The target was an XRE family transcriptional regulator from Lachnospiraceae.

Target sequence: MAMPSHLWVNGLWERINDEIWKQNKTKAGIAERCGFERKLLNGDCNISLTNLAKLCKELNVSADYLLFGK

Starting nanobody, numbered sequentially along its chain: QVKLEESGGGLVQAGGSLRLSCAASGSTSRIYEMGWFRQAPGKEREFVADINLNEGNTYYADSVKGRFTIYRDNYKNTVYLQMNSLKPEDTAVYYCNANLRFSAKDYWGQGTQVTVSS

Folding the sequences together gives this model.
């Protein structure tokens, strides 16, 4: 049985983690500045719209990029 | 595959110091961040410190700031946690964690026990 791919945003966490690397940040620092728990950045589920918006602002990237790689 | 091996734990009196080491092996070139977490019995695992391996930026939990220092060796395969002015509240199993570029997956070590007696 194939895993339903529509339940995941393909590449989301890979793009988030690459931006953290490029910007010389850490997951704990990002969580503190965004006001959410660090465990939300574990990459084991999709994130809420509110937390996505906080990440876009913190990392200075668009939602189109994080969601779709544009 | 990345494997993480912690060392340096032990028993120490309050006010003392310990240095933890975490050696990464395997496919380590993509590791972008390493860090330390700790878990006391009956409590949730909590963040202690991490370091970005690109330029060495660090972040510390408030409870350890000024007492603990995370740093890396020249090859970025080993990180250390220097723990000074230890308190009984620092007693926990300390776990090393590593995060990789272009991956959602992270890696954890087996943990090393730190016990601070009063």
């Amino acid at each position: 049985m194939a895993m339903p791919s529509h339940l995941w945003v393909n590449g989301l966490w890979e793009r988030i983690n690459d931006e953290i690397w490029k910007q010389n940040k850490t997951k704990a620092g990002i969580a503190e500045r965004c006001g959410f728990e660090r465990k939300l950045l574990n990459g084991d589920c999709n994130i809420s719209l509110t937390n996505l918006a906080k990440l876009c602002k913190e990392l200075n990237v668009s939602a189109d990029y994080l969601l779709f790689g544009k | 595959q990345v494997k993480l091996e912690e060392s340096g734990g032990g028993l120490v009196q309050a006010g003392g110091s310990l240095r933890l080491s975490c050696a990464a092996s395997g496919s380590t070139s993509r590791i972008y961040e390493m860090g330390w977490f700790r878990q006391a019995p009956g409590k949730e695992r909590e963040f202690v410190a991490d370091i970005n391996l690109n330029e060495g930026n660090t972040y510390y939990a408030d409870s350890v700031k000024g007492r603990f220092t995370i740093y890396r060796d020249n090859y970025k395969n080993t990180v250390y946690l220097q723990m000074n002015s230890l308190k009984p509240e620092d007693t926990a199993v300390y776990y090393c964690n590593a995060n990789l570029r272009f991956s959602a997956k992270d890696y954890w070590g087996q943990g090393t026990q730190v016990t601070v007696s009063s």

All structures and outcomes described here were computed, and remain plausible predictions that no measurement has confirmed.

The first variant changed the binder's phenylalanine 102 to arginine and serine 103 to lysine, both in CDR3. Phe102 had rested against the target's Asp18, and the Ser103 backbone had hydrogen-bonded to the target's Asn17. The modelled interface was about as good as before, so the starting design remained the template for further changes. Both new residues kept those contacts, while the binder's Arg101 lost its salt bridge to Asp18.

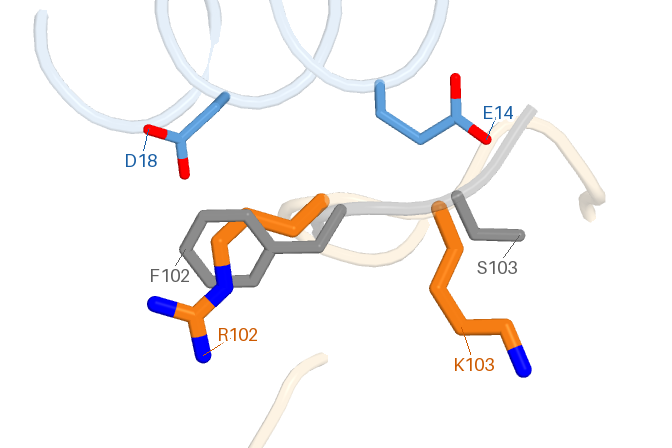
Phenylalanine 102 to arginine and serine 103 to lysine, with old side chains in gray, new ones in orange, and target Glu14 and Asp18 in blue. In every panel, a dashed line is a polar contact in that particular model; the discussion ignores those that don't recur across predictions.

The next variant changed asparagine 57 to serine in CDR2 and leucine 100 to glutamine in CDR3. Asn57 had packed against and hydrogen-bonded to target Asn24, whereas Leu100 had only grazed target Asn17. Predicted binding was essentially unchanged, and the template was kept. Ser57 still bonded to Asn24, neighboring hydrogen bonds rearranged, and Gln100 made no lasting contact. A small polar residue apparently sufficed at position 57.

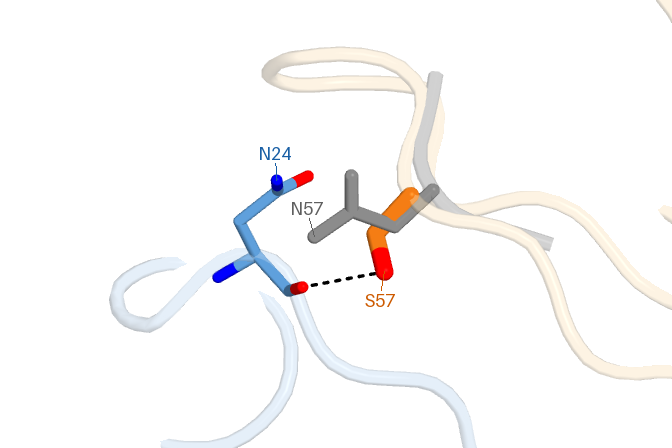
Asparagine 57 to serine, beside target Asn24.

Serine 103 to arginine was then tried alone, at the residue whose backbone bonded to target Asn17. By the model, binding was about as likely as before, and the change was not retained. Arg103 only brushed target Glu14 and Asn17. New CDR3 bonds to target Lys27 and Arg38 may have offset the lost hydrogen bond.

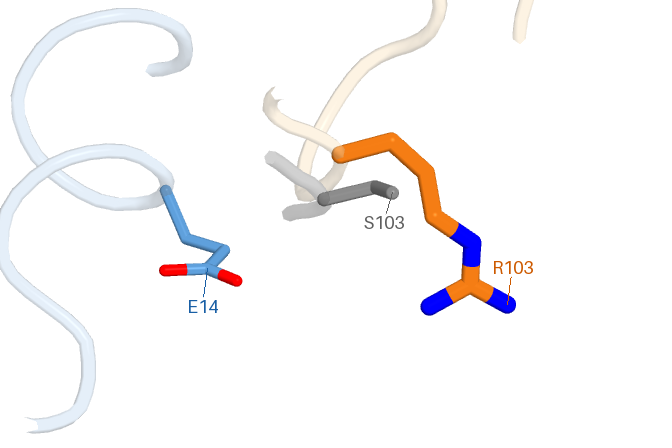
Serine 103 to arginine, with target Glu14.

Asparagine 54 to glycine in CDR2 was paired with arginine 101 to isoleucine in CDR3. Asn54 had hydrogen-bonded to target Asn24 and the Trp21 backbone; Arg101 had lain against Trp21 and formed a salt bridge with target Asp18. The modelled interface improved, and this variant became the template. Gly54 scarcely reached Asn24, while Ile101 packed against Trp21. A hydrophobic side chain plausibly suited the indole ring, although neither change was tested alone.

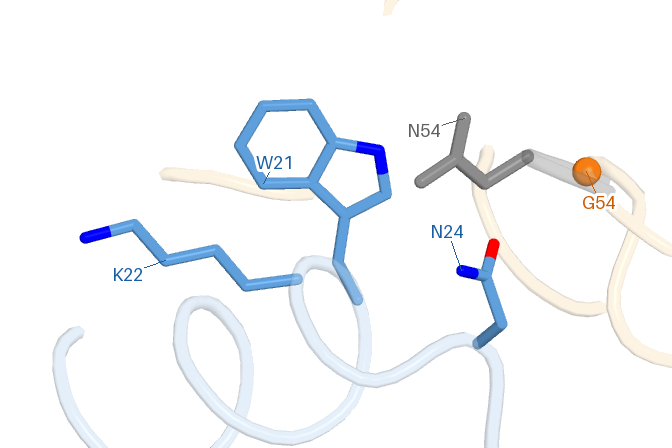
Asparagine 54 to glycine, with target Trp21, Lys22 and Asn24.

Asparagine 52 to tyrosine replaced a CDR2 residue that had touched target Asn24 and hydrogen-bonded to the Lys25 backbone. The variant was far less likely to bind, by the model, and was discarded. No reliable binding arrangement emerged, perhaps because the ring could not fit where a short amide had approached the target's backbone.

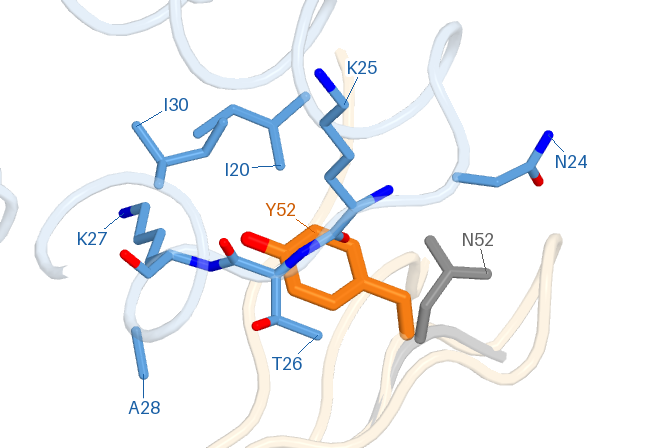
Asparagine 52 to tyrosine, overlaid on the template's pose, with target Ile20, Asn24, Lys25, Thr26, Lys27, Ala28 and Ile30.

Next came glutamate 55 to glycine in CDR2 and aspartate 106 to glutamate in CDR3. Glu55 had hydrogen-bonded to target Asn24, while Asp106 had lacked a stable partner. The model judged binding more likely, and both changes entered the template. Glu106 formed a salt bridge with target Arg38 and a hydrogen bond with Asn42. The backbones of binder Gly56 and Asn57 gained bonds to Asn24, although some contacts elsewhere were lost. The longer acid's reach, the glycine's flexibility, or both could have been responsible.

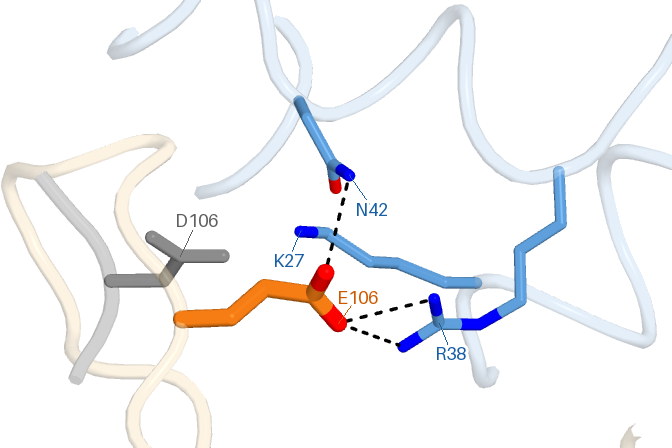
Aspartate 106 to glutamate, with target Lys27, Arg38 and Asn42.

Tyrosine 32 to phenylalanine in CDR1 was combined with tyrosine 59 to leucine in CDR2. Tyr32 had hydrogen-bonded to target Asn17 and leaned on Trp21; Tyr59 had covered target Ala28, Gly29 and Glu32. The modelled interface deteriorated sharply, and the template stood. The binder could not be placed with confidence, which might have reflected the missing hydroxyl at position 32, the missing ring at 59, or both.

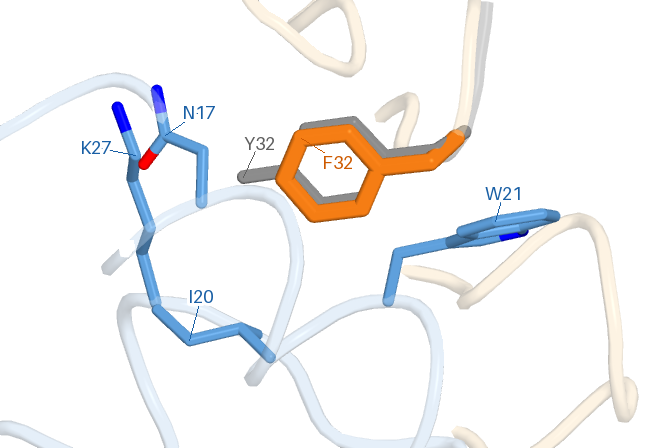
Tyrosine 32 to phenylalanine, with target Asn17, Ile20, Trp21 and Lys27.

Isoleucine 51 to tryptophan enlarged a CDR2 residue in marginal contact with target Thr26. Binding became less likely, by the model, and isoleucine was kept. Trp51 touched Thr26 just as lightly, so the contacts did not explain the result.

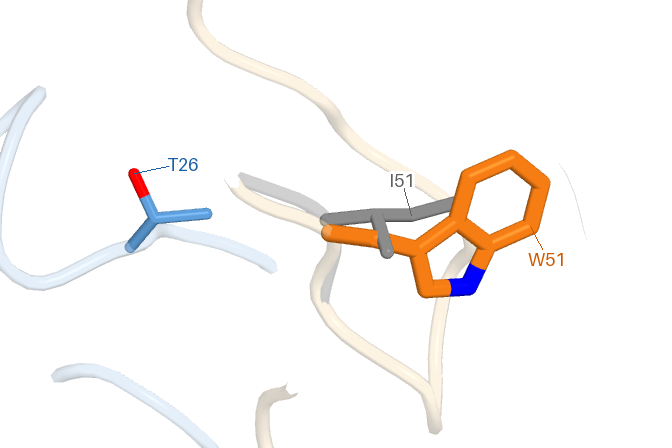
Isoleucine 51 to tryptophan, beside target Thr26.

Another variant changed tyrosine 32 to arginine and glycine 54 to glutamate. Tyr32 had engaged target Asn17 and Trp21, while Gly54 had hardly reached Trp21. The modelled interface improved, making this the template. Arg32 preserved the packing, bonded to the Asn17 backbone and added a salt bridge to target Asp18, and Glu54 settled against Trp21. Charge pairing and fuller coverage of the ring were both plausible contributors.

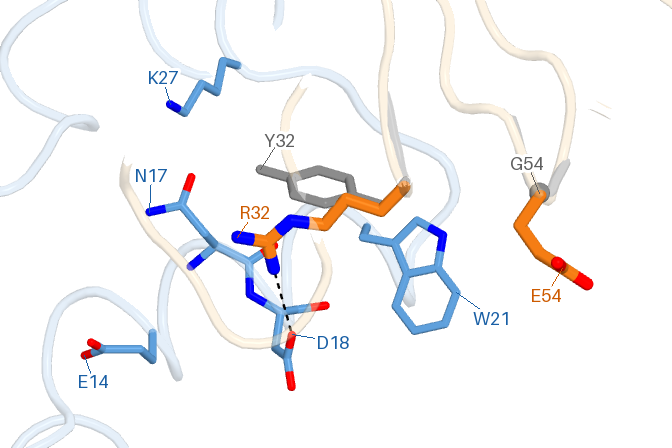
Tyrosine 32 to arginine and glycine 54 to glutamate, with target Glu14, Asn17, Asp18, Trp21 and Lys27.

Aspartate 50 to glutamine in CDR2 came with alanine 104 to leucine in CDR3. Asp50 had hydrogen-bonded to target Thr26 and the Ala28 backbone; Ala104 had nestled against target Trp13 and Asn42, its backbone bonded to Lys27. By the model, binding was far less likely, and both changes were dropped. No dependable complex was predicted, possibly because one or both larger side chains crowded a closely fitted site.

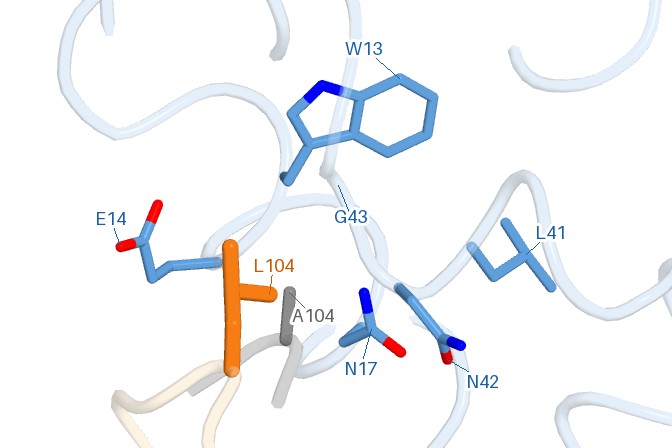
Alanine 104 to leucine, with target Trp13, Glu14, Asn17, Leu41, Asn42 and Gly43.

Arginine 32 to phenylalanine then altered just the CDR1 residue contacting target Asn17, Asp18 and Trp21. The model rated this variant less likely to bind, and arginine stayed. Phe32 packed against target Asn17, Ile20 and Trp21, but the salt bridge disappeared, as did some CDR2 contacts. This suggested that packing alone could not replace arginine's polar interactions.

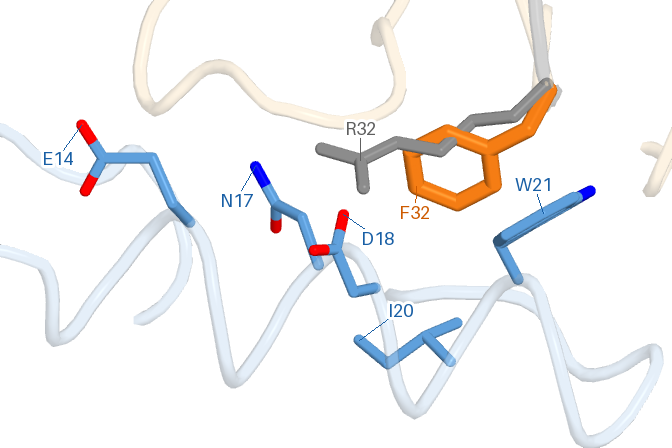
Arginine 32 to phenylalanine, with target Glu14, Asn17, Asp18, Ile20 and Trp21.

Glycine 55 to serine was tried with asparagine 57 to valine. Gly55 had skimmed target Asn24, to which Asn57 had bonded through both backbone and side chain. The modelled interface deteriorated greatly, and the template was kept. Both new residues lay against Asn24, but the hydrogen bonds from binder positions 56 and 57 vanished. Valine lacks a polar side chain, and either change may have disfavored the turn that presented the backbone.

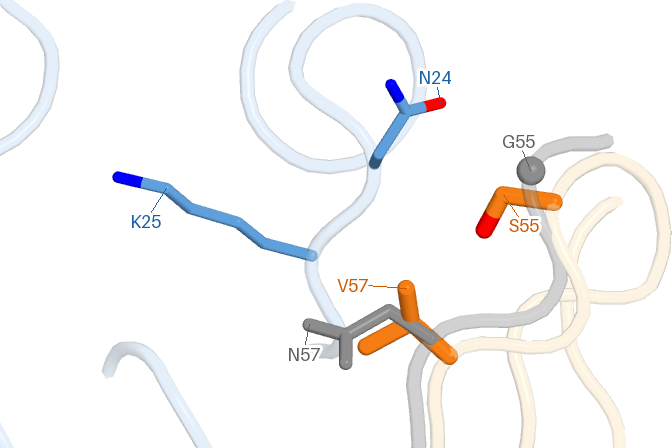
Glycine 55 to serine and asparagine 57 to valine, with target Asn24 and Lys25.

The following variant changed aspartate 50 to glycine and phenylalanine 102 to leucine. Asp50 had bonded to target Thr26 and Ala28, and the Phe102 backbone to target Asp18. The model found binding much less likely, so neither change was kept. The binder's position became uncertain. Loss of the aspartate's hydrogen bonds was a plausible cause, though the leucine could not be excluded.

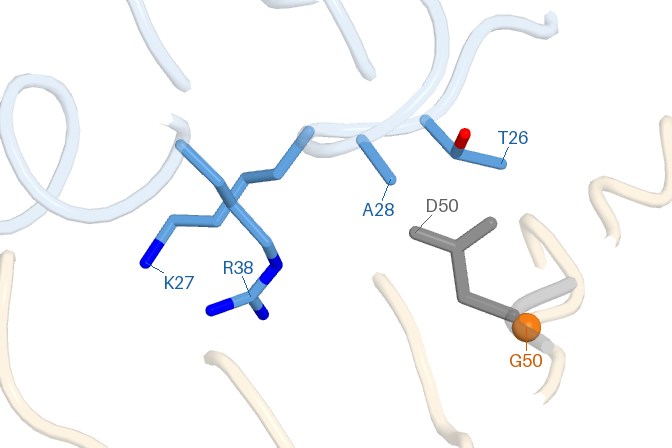
Aspartate 50 to glycine, overlaid on the template's pose, with target Thr26, Lys27, Ala28 and Arg38.

Arginine 32 to proline and isoleucine 101 to asparagine replaced two residues lying against target Trp21, the first also paired with Asp18. The modelled interface deteriorated severely, and the variant was set aside. No trustworthy arrangement remained. Proline may have distorted CDR1 while removing the charge, and asparagine may have made a poorer partner for the indole.

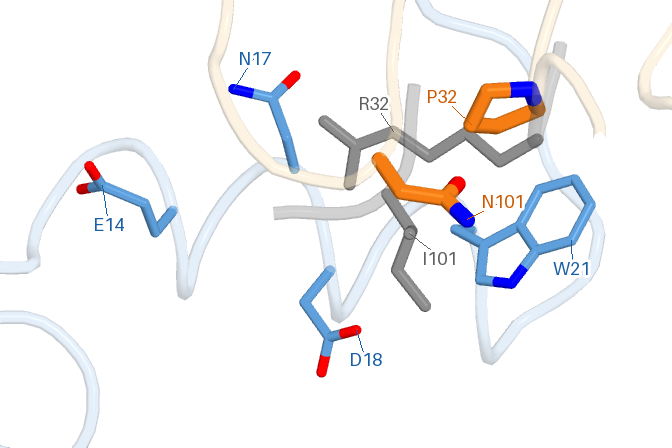
Arginine 32 to proline and isoleucine 101 to asparagine, with target Glu14, Asn17, Asp18 and Trp21.

Isoleucine 51 to phenylalanine was joined by tyrosine 59 to lysine. Ile51 had grazed target Thr26, and Tyr59 had spanned target Ala28, Gly29 and Glu32. Binding was far less likely, by the model, and the template stood. The new contacts could not be assigned reliably. Bulk at 51 may have been unwelcome, or lysine may have covered the target's helix less well than a flat ring.

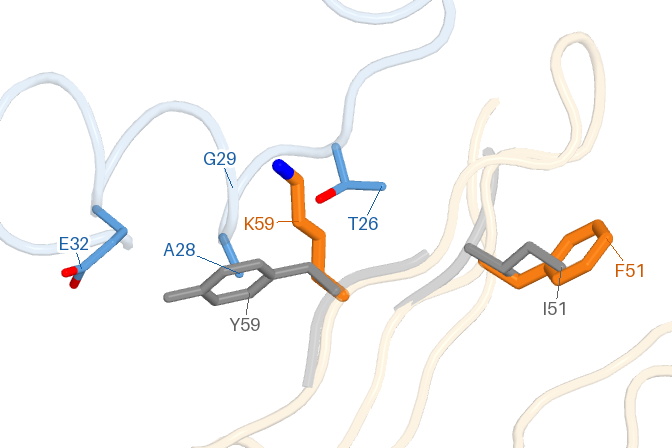
Isoleucine 51 to phenylalanine and tyrosine 59 to lysine, overlaid on the template's pose, with target Thr26, Ala28, Gly29 and Glu32.

Phenylalanine 102 to glycine changed a residue whose backbone had bonded to target Asp18. The modelled interface improved, and the change entered the template. Gly102 kept that bond. Binder Arg32 now also packed against Asp18 but lost its hydrogen bond to target Asn17, and binder Asn99 drew away from target Lys27. Removing the ring may have let the loops settle around Asp18, although the contacts gave no clear explanation.

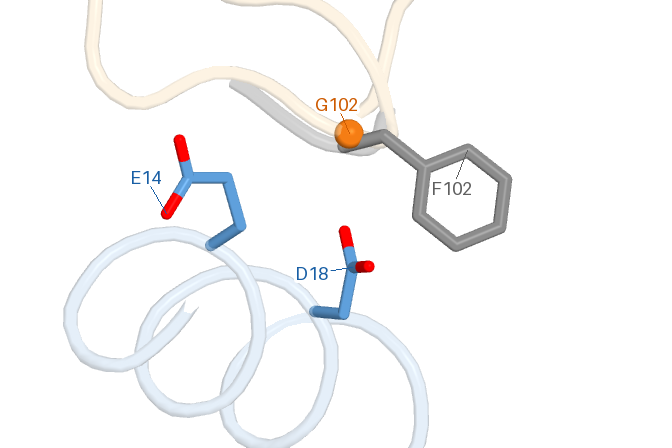
Phenylalanine 102 to glycine, with target Glu14 and Asp18.

Arginine 32 to aspartate was combined with asparagine 99 to arginine in CDR3. Arg32 had paired with target Asp18 and touched Asn17 and Trp21, while Asn99 had only just reached target Lys27. The modelled interface deteriorated steeply, and the template was retained. The model found no convincing placement, perhaps because like charges repelled: Asp32 near Asp18, Arg99 near Lys27, or both.

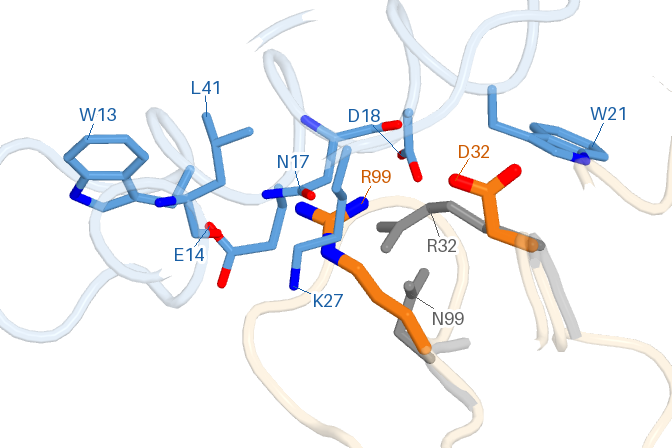
Arginine 32 to aspartate and asparagine 99 to arginine, overlaid on the template's pose, with target Trp13, Glu14, Asn17, Asp18, Trp21, Lys27 and Leu41.

The best design thus carried tyrosine 32 to arginine, asparagine 54 to glutamate, glutamate 55 to glycine, arginine 101 to isoleucine, phenylalanine 102 to glycine and aspartate 106 to glutamate. Its interface was predicted with confidence, and by the model it was far more likely to bind than the starting nanobody.

Final sequence: QVKLEESGGGLVQAGGSLRLSCAASGSTSRIREMGWFRQAPGKEREFVADINLEGGNTYYADSVKGRFTIYRDNYKNTVYLQMNSLKPEDTAVYYCNANLIGSAKEYWGQGTQVTVSS

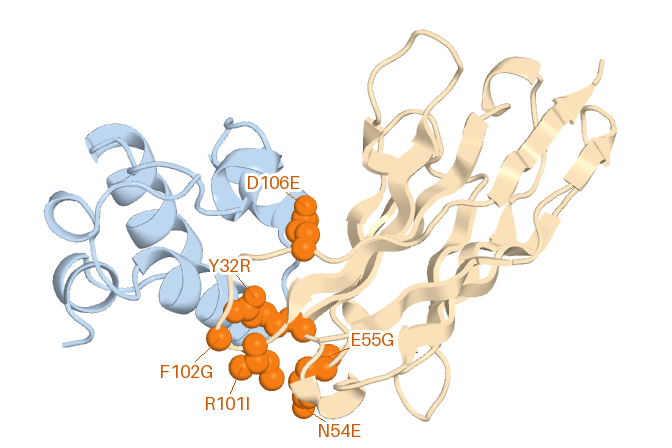
The final complex, with the target in pale blue, the binder in pale orange, and side chains that differ from the start as orange spheres.

Against this target, the predictions favored complementary charges: arginine at binder position 32 for target Asp18, and glutamates at 33 and 106 for target Lys27 and Arg38. They also favored surrounding target Trp21 with the binder's Arg32, Glu54 and Ile101. In CDR2, the short polar side chains of Asp50, Asn52 and Asn57, with glycines at 55 and 56, suited the target's stretch from Asn24 to Ala28, while the ring of binder Tyr59 covered the adjoining helix. Small residues served at binder positions 102 and 104.

The predictions disfavored large aromatic residues at binder positions 51 and 52, and phenylalanine in place of Arg32. Paired changes, whose effects could not be separated, also argued against replacing the binder's Asp50 or Tyr59, enlarging Ala104, restricting the turn at 55 to 57, and placing like charges opposite target Asp18 or Lys27.